The target is a DUF7336 domain-containing protein.

Target sequence: MQKVYFLYHVLYEDTDDEVAKIIGIYSSYKNAELAMERTKNKPGFIDFPDGFQILEDVLNRDSWVEGFVTYTYPID

Starting nanobody (both chains are numbered sequentially): QVQLQESGGGLVQAGGSLRLSCAASGNTRGLHKYGWYRQAPGKEREFVAGIFITYTIYADSVKGRFTISRDNAKNTVYLQMNSLKPEDTAVYYCAAYNTRTNESYWGQGTQVTVSS

Structure prediction before any mutation:
Amino acid sequence: MQKVYFLYHVLYEDTDDEVAKIIGIYSSYKNAELAMERTKNKPGFIDFPDGFQILEDVLNRDSWVEGFVTYTYPID
Amino acid sequence: QVQLQESGGGLVQAGGSLRLSCAASGNTRGLHKYGWYRQAPGKEREFVAGIFITYTIYADSVKGRFTISRDNAKNTVYLQMNSLKPEDTAVYYCAAYNTRTNESYWGQGTQVTVSS
Repeated sequence: MQKVYFLYHVLYEDTDDEVAKIIGIYSSYKNAELAMERTKNKPGFIDFPDGFQILEDVLNRDSWVEGFVTYTYPID
Repeated sequence: QVQLQESGGGLVQAGGSLRLSCAASGNTRGLHKYGWYRQAPGKEREFVAGIFITYTIYADSVKGRFTISRDNAKNTVYLQMNSLKPEDTAVYYCAAYNTRTNESYWGQGTQVTVSS
């Protein structure tokens, strides 16, 4: 049972203008977290740090639409 | 509060093509993860294809024949089915998952019948 971690970024969450973009797919939570740190100060992301999210997924076909955990990284 | 409506099912001869649509309505904000499943009589429901934002994944049995896609402007997900075989005969269900609320939503299903 192998887990994967999608790092993605969401702008204008909970509005009609909501948009999401995948940044990367990683083999561990730590690798996704490190990628977020590399990305968060780049143009387009530095003003929206609350948009980063990590979805822990199992690329198991039966669980594609259920039973997942999403990690959100708030700004201090 | 989210409704998924499948369409495009029907009867088709082996080797033919069919395109299924899944229209999402209601409070669709945050729905970035969709999938297609199918269930033949007497069998368990099985995964067919999934999409998360732009990432796609397919069951081995349909790779190279089926394509999942999404039109964000219409809140609609598609399943293009090519080179259909009698073993593809099933009720096809659209499903969606909200990664913020952990809620799953399912459509009513659309019948696909492939004759030899």

Every structure and binding effect described here comes from prediction, not measurement.

Relative to the starting design, Y55R/R100K/S104L is predicted to bind worse. In CDR2, R55 keeps the tyrosine's contacts with target F6 and I25 but loses W64. In CDR3, K100 holds the salt bridge to target D14 while letting go of E13, and L104 trades a hydrogen bond to the backbone of target V65 for packing. Any of these could contribute. The starting design remains the parent, the best so far, on which each step builds.

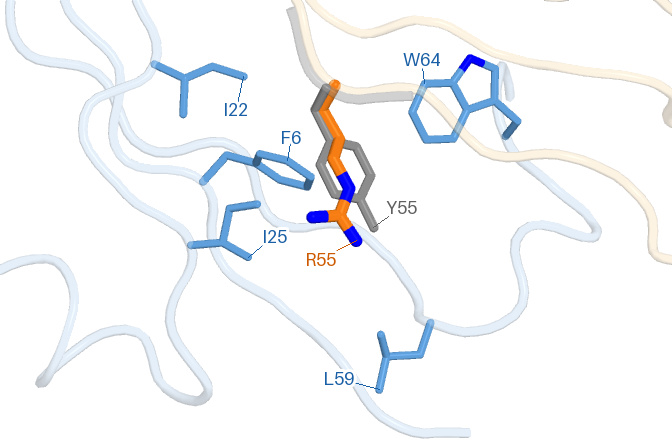
Y55R near target F6, I25 and W64, with the old side chain gray, the new one orange and target residues blue. Here and below, any dashes link polar atoms that lie close in one sampled model; the description keeps to bonds found in a majority of the models.

Introduced into the parent, R29N/G35H/N102Q produces a predicted gain in binding. In CDR1, N29 gives up arginine's salt bridge to target D16 and lies against D14 and E18, while H35 only grazes target W64. The longer Q102 in CDR3 now rests on target F68, which may help. Binder K33 and Y34 lose hydrogen bonds to target W64, though, so the contacts do not readily explain the gain. This variant becomes the parent.

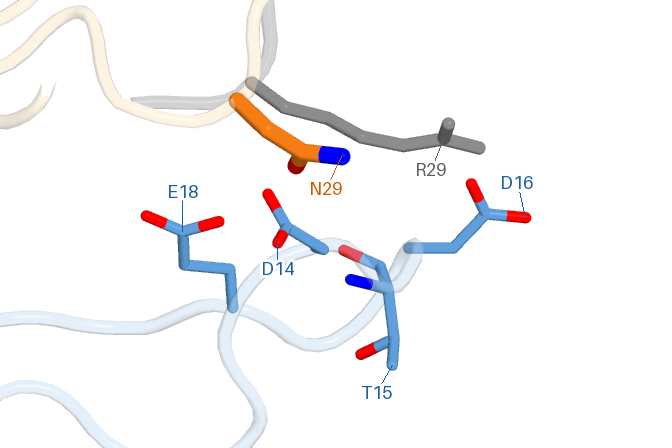
R29N beside target D14, T15, D16 and E18.

Given Y55L/T99V/R100N, predicted binding drops sharply, and no reliable pose emerges. In the parent, CDR3's T99 hydrogen-bonds to target Y8 and the backbone of T70. Valine has the same shape but no hydroxyl, asparagine cannot replace R100's salt bridges to target E13 and D14, and leucine removes the ring lying on target F6, I25 and L59.

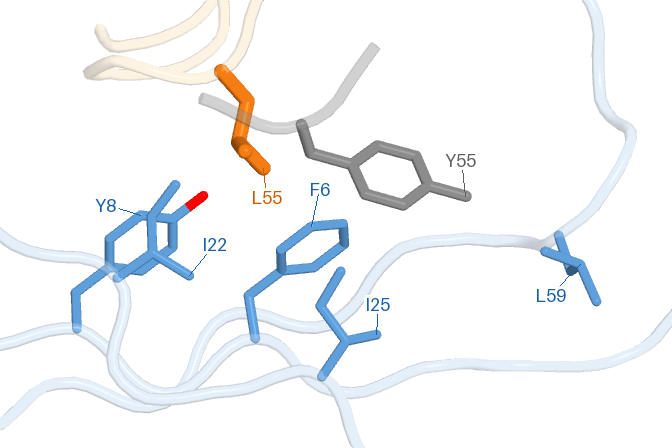
Y55L with target F6, I25 and L59.

Benchmarked against the parent, H32N/F52Y ranks far lower for predicted binding, with no dependable placement. CDR1's H32 hydrogen-bonds to target E18 and touches A20, while CDR2's F52 sits among target F6, Y8, I22 and L55. A hydroxyl may be unwelcome in that hydrophobic patch, and asparagine at 32 offers less packing surface.

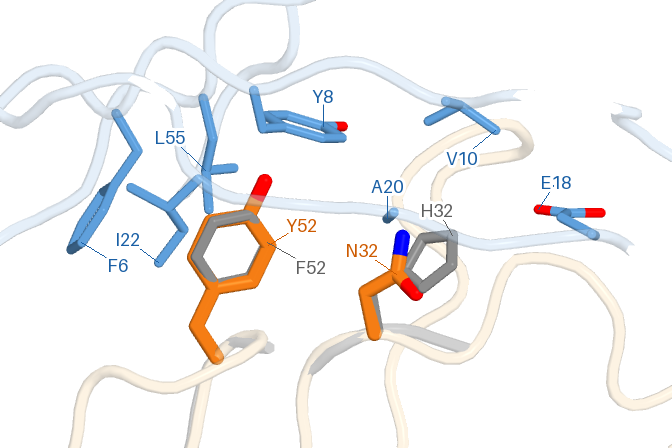
F52Y and H32N overlaid on the parent's pose, near target F6, Y8, E18 and A20.

The predicted effect of Y55G/Q102F is much weaker binding. Glycine strips away the side chain covering target F6, I25 and L59, and loosens CDR2. Phenylalanine at 102 could in principle stack on target F68, but the pose is too uncertain to tell.

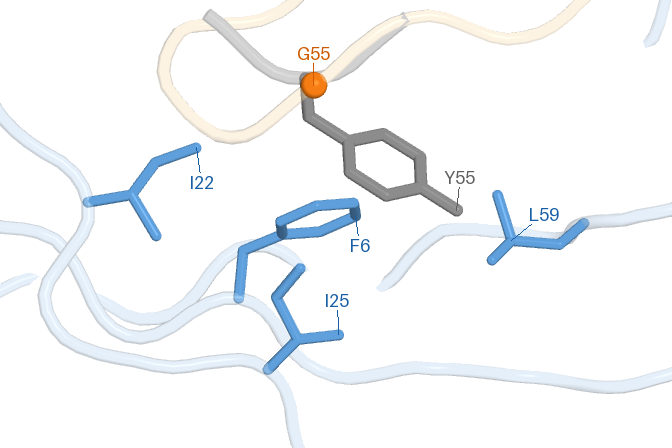
Y55G superposed on the parent's pose, by target F6, I25 and L59.

Compared with the parent, G30Y/T54I/Y97T is expected to bind far worse, and its position is unresolved. CDR1's G30 makes a backbone hydrogen bond to target E18, and a large side chain may distort that stretch. Threonine removes the CDR3 ring resting on target F68, whereas binder T54 only brushes target I22.

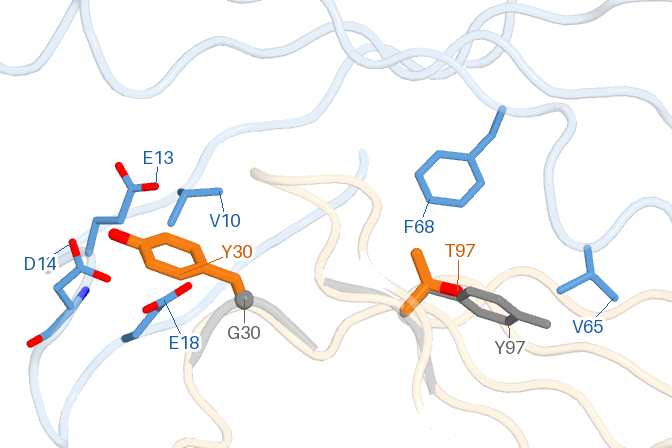
G30Y and Y97T placed on the parent's pose, near target E18 and F68.

Placed in the parent, G30Q/Y97S produces a predicted loss in binding. The nanobody shifts, and neither new residue holds a steady contact, so the links to target E18 and F68 go. Binder T99 also loses its backbone hydrogen bond to target T70, suggesting that these positions help seat the neighboring loops.

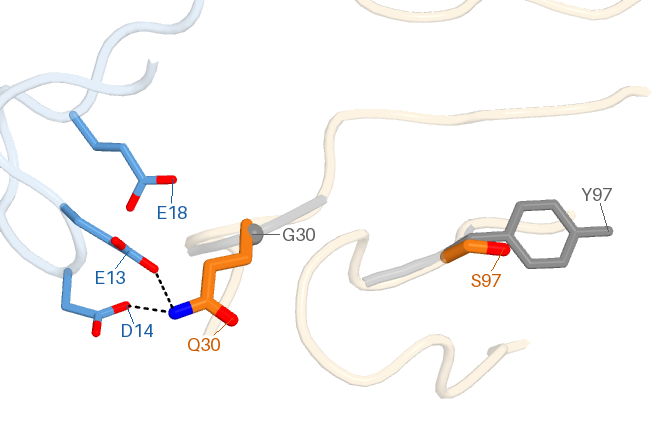
G30Q and Y97S near target E13, D14 and E18, with the old binder laid onto the new pose.

With F52L/I57V/R100V, computed binding falls steeply and no trustworthy pose remains. Leucine lacks the flat ring that meets target F6 and Y8, and valine shortens CDR2's reach toward target L59. The other valine removes the charge paired with target E13 and D14.

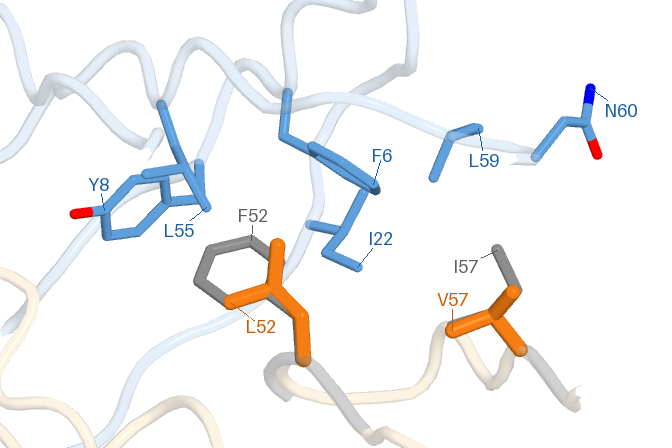
F52L and I57V overlaid on the parent's pose, with target F6, Y8, L55 and L59.

Set against the parent, F52L/T99R/Q102L ranks far lower for predicted binding and cannot be placed reliably. Besides the lost ring at 52, a long arginine replaces the compact threonine beside target Y8 and T70, where it may not fit. Leucine also changes the residue touching target F68.

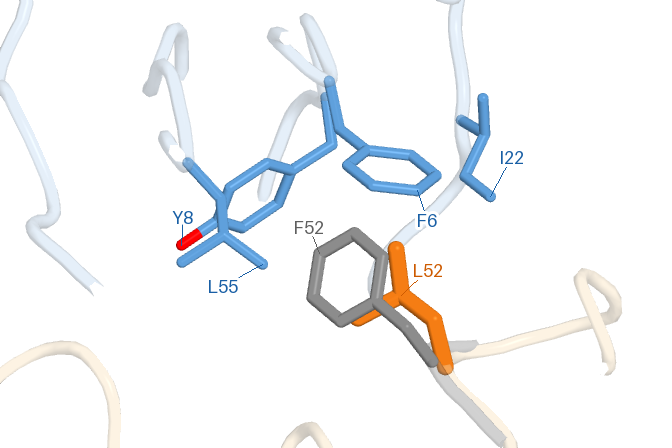
F52L superposed on the parent's pose, among target F6, Y8, I22 and L55.

The expected effect of F52L/T99I is much weaker binding, again without a credible pose. Isoleucine keeps threonine's branching but has no hydroxyl to offer target Y8. Since F52L has appeared only alongside other mutations, its own cost remains unknown.

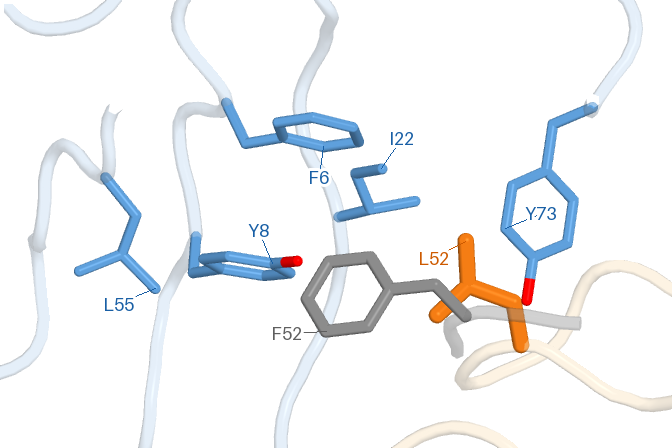
F52L with target F6, Y8, I22 and L55.

Relative to the parent, G30P/F52H is predicted to bind much worse, leaving the pose undefined. Proline constrains the backbone that bonds to target E18. Histidine keeps a ring at 52, but a smaller, polar one, presumably a poor match for target F6, I22 and L55.

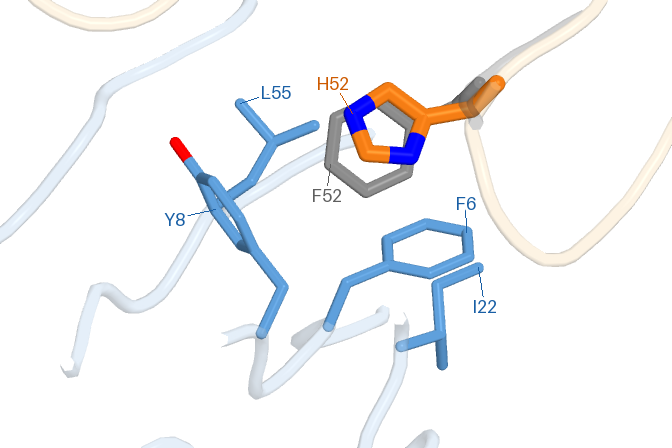
F52H laid onto the parent's pose, facing target F6, Y8, I22 and L55.

Introduced into the parent, N29D/T54S/R100L produces a large predicted loss, with no convincing pose. Electrostatics is a plausible cause: aspartate puts a negative charge beside target D14 and E18, just as leucine removes the positive one facing E13 and D14. Serine alters only a glancing contact with target I22.

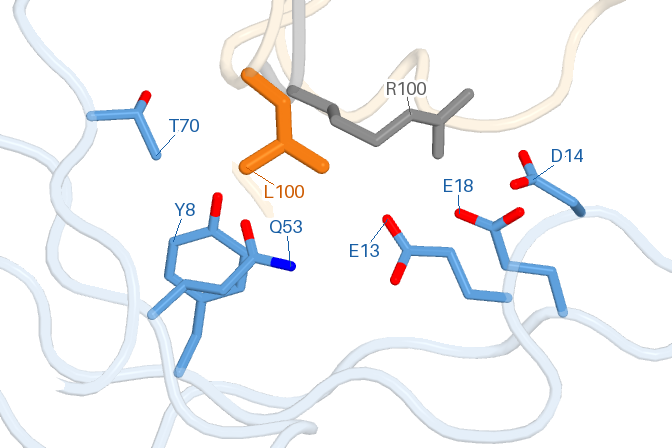
R100L overlaid on the parent's pose, near target E13, D14 and E18.

Given G30H/F52I, predicted binding drops, and the nanobody shifts. H30 keeps the backbone bond to target E18 and adds hydrogen bonds to E13 and D14. I52 still touches target F6 and L55 and reaches D57, but loses Y8 and I22. The new polar contacts apparently do not offset the altered packing.

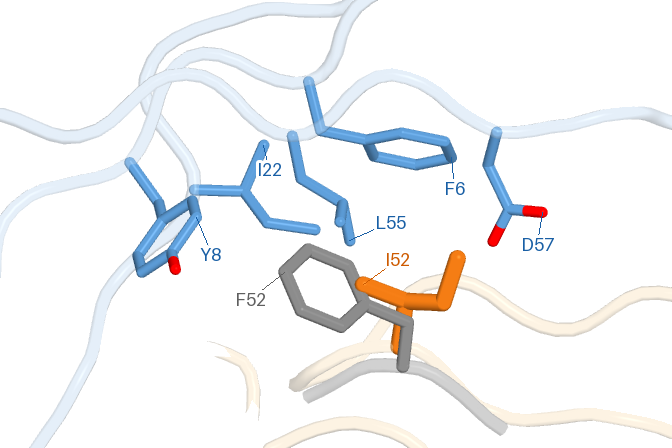
F52I among target F6, Y8, I22, L55 and D57.

Benchmarked against the parent, T54D/I57L ranks higher for predicted binding. Both lie in CDR2, where D54 skims target I22 as threonine did, and L57 rests on target L59 as isoleucine did. Framework F47 actually loses contact with target D62 and S63, so the contacts leave this gain unexplained. Both mutations pass into the new parent.

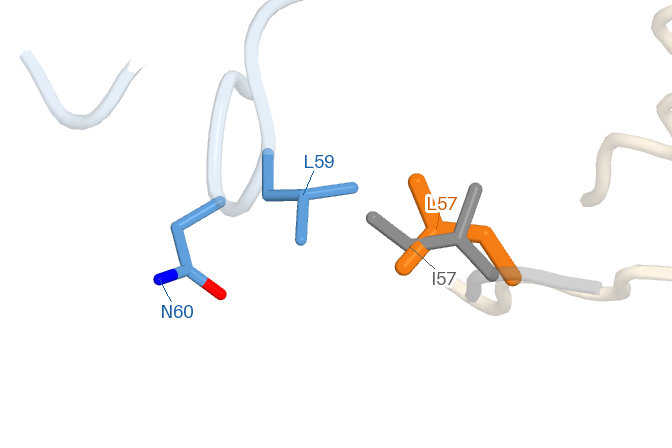
I57L beside target L59 and N60.

The computed effect of N98G/T99I/R100N is far weaker binding, with no settled pose. Binder N98 only grazes target F68, but glycine may loosen CDR3. Its neighbors lose the hydroxyl suited to target Y8 and the charge paired with target E13, consistent with earlier losses involving these positions.

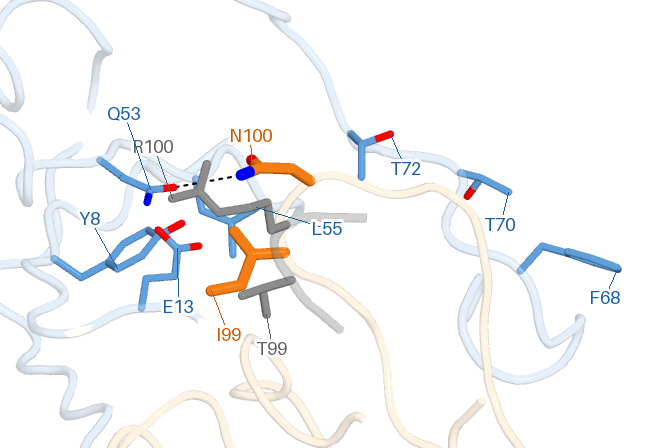
T99I and R100N with target Y8, E13 and T70.

Compared with the parent, F52V/Y97T is expected to bind far worse and cannot be located with confidence. Two aromatic rings give way to short, branched side chains, which likely cannot span the target's F6/Y8/I22/L55 patch or cover its F68.

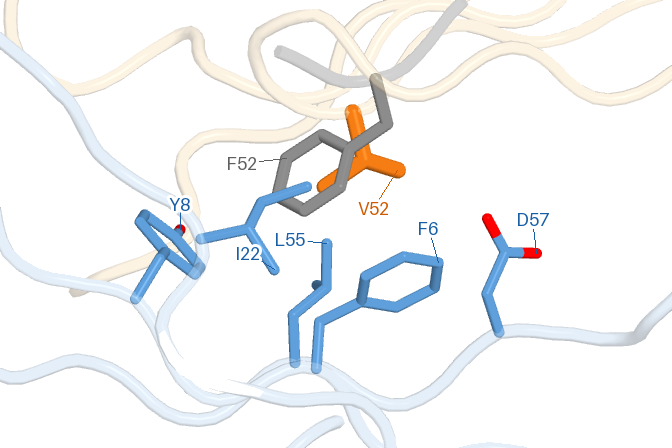
F52V facing target F6, Y8, I22 and L55.

Placed in the parent, H32F/Y97W produces a predicted gain in binding. F32 gives up histidine's hydrogen bond to target E18 but still packs against E18 and A20, and now reaches Y8 and V10. W97 presents a broader ring to target F68, and binder N29 gains hydrogen bonds to target E18 and the T15 backbone. Better hydrophobic coverage is a reasonable explanation, though neither mutation is tested alone. This becomes the parent.

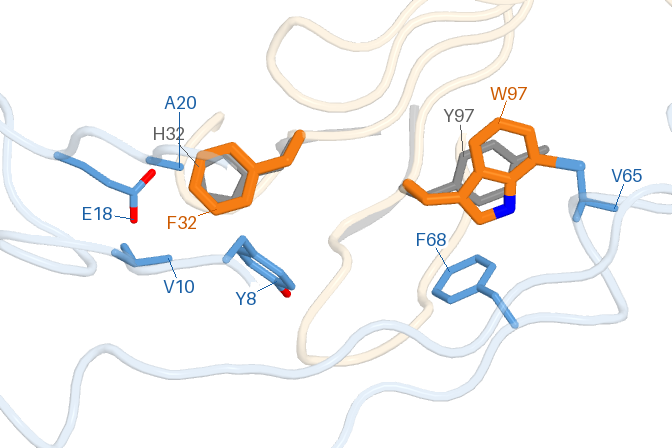
H32F and Y97W with target Y8, V10, E18, A20 and F68.

With F32N/L57W/N98H, computed binding falls steeply and the pose moves. N32 hydrogen-bonds to target E18 but abandons the packing on Y8, V10 and A20. W57 packs on target L59 and bonds to its backbone, and the previously uninvolved position 98 bonds to target D14, while binder N29 loses E18. Added hydrogen bonds again seem a poor exchange for aromatic packing.

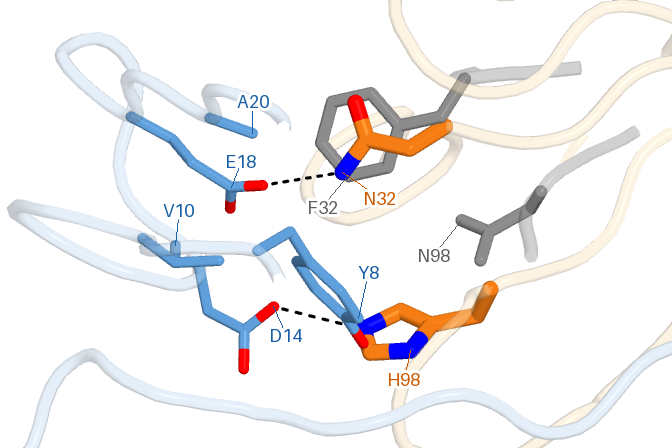
F32N and N98H near target Y8, V10, D14, E18 and A20.

Set against the parent, Y55D/N98L/Q102L ranks far lower for predicted binding, without a reliable pose. Aspartate puts a charge where tyrosine covers target F6 and I25. Binder positions 98 and 102 make little contact, so the lost ring is the natural suspect, although the leucines could disturb CDR3.

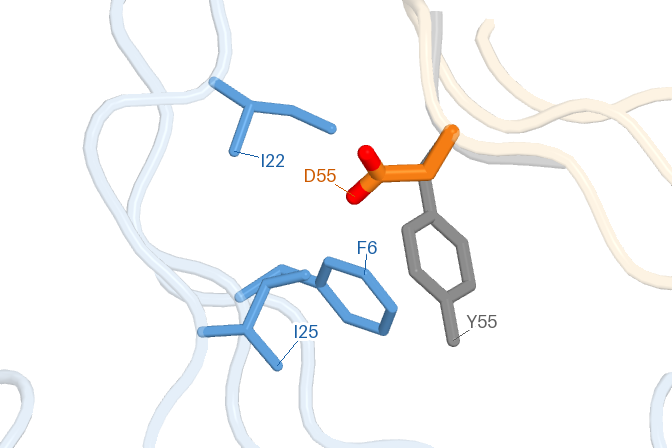
Y55D superposed on the parent's pose, beside target F6, I22 and I25.

The best design overall carries R29N/H32F/G35H/T54D/I57L/Y97W/N102Q. It is predicted to bind far better than the start, with a confidently modelled interface.

Final sequence: QVQLQESGGGLVQAGGSLRLSCAASGNTNGLFKYHWYRQAPGKEREFVAGIFIDYTLYADSVKGRFTISRDNAKNTVYLQMNSLKPEDTAVYYCAAWNTRTQESYWGQGTQVTVSS

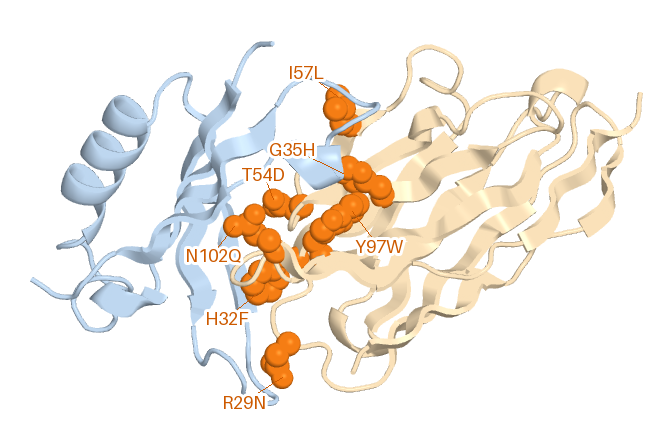
The final complex, with the target pale blue, the binder pale orange and side chains that differ from the start as orange spheres.

The predictions favor broad hydrophobic coverage of the target's strands. Binder F52 covers target F6, Y8, I22 and L55, with I53 alongside on Y8, A20, K21 and I22. Binder Y55 lies on target F6 and I25, F32 on Y8, V10 and A20, and W97 on F68. Around these, the predictions favor a few well-placed polar groups: binder N29 and the G30 backbone at target E18, T99 at Y8 and T70, and positive K33 and R100 opposite D57 and E13.

The changes to avoid are replacing F52 or Y55, shrinking the aromatics at 32 and 97, adding a side chain at 30, and giving up threonine at 99 or arginine at 100. Since mutations always came in groups, these preferences are inferred from recurring patterns, and no single residue's contribution is established.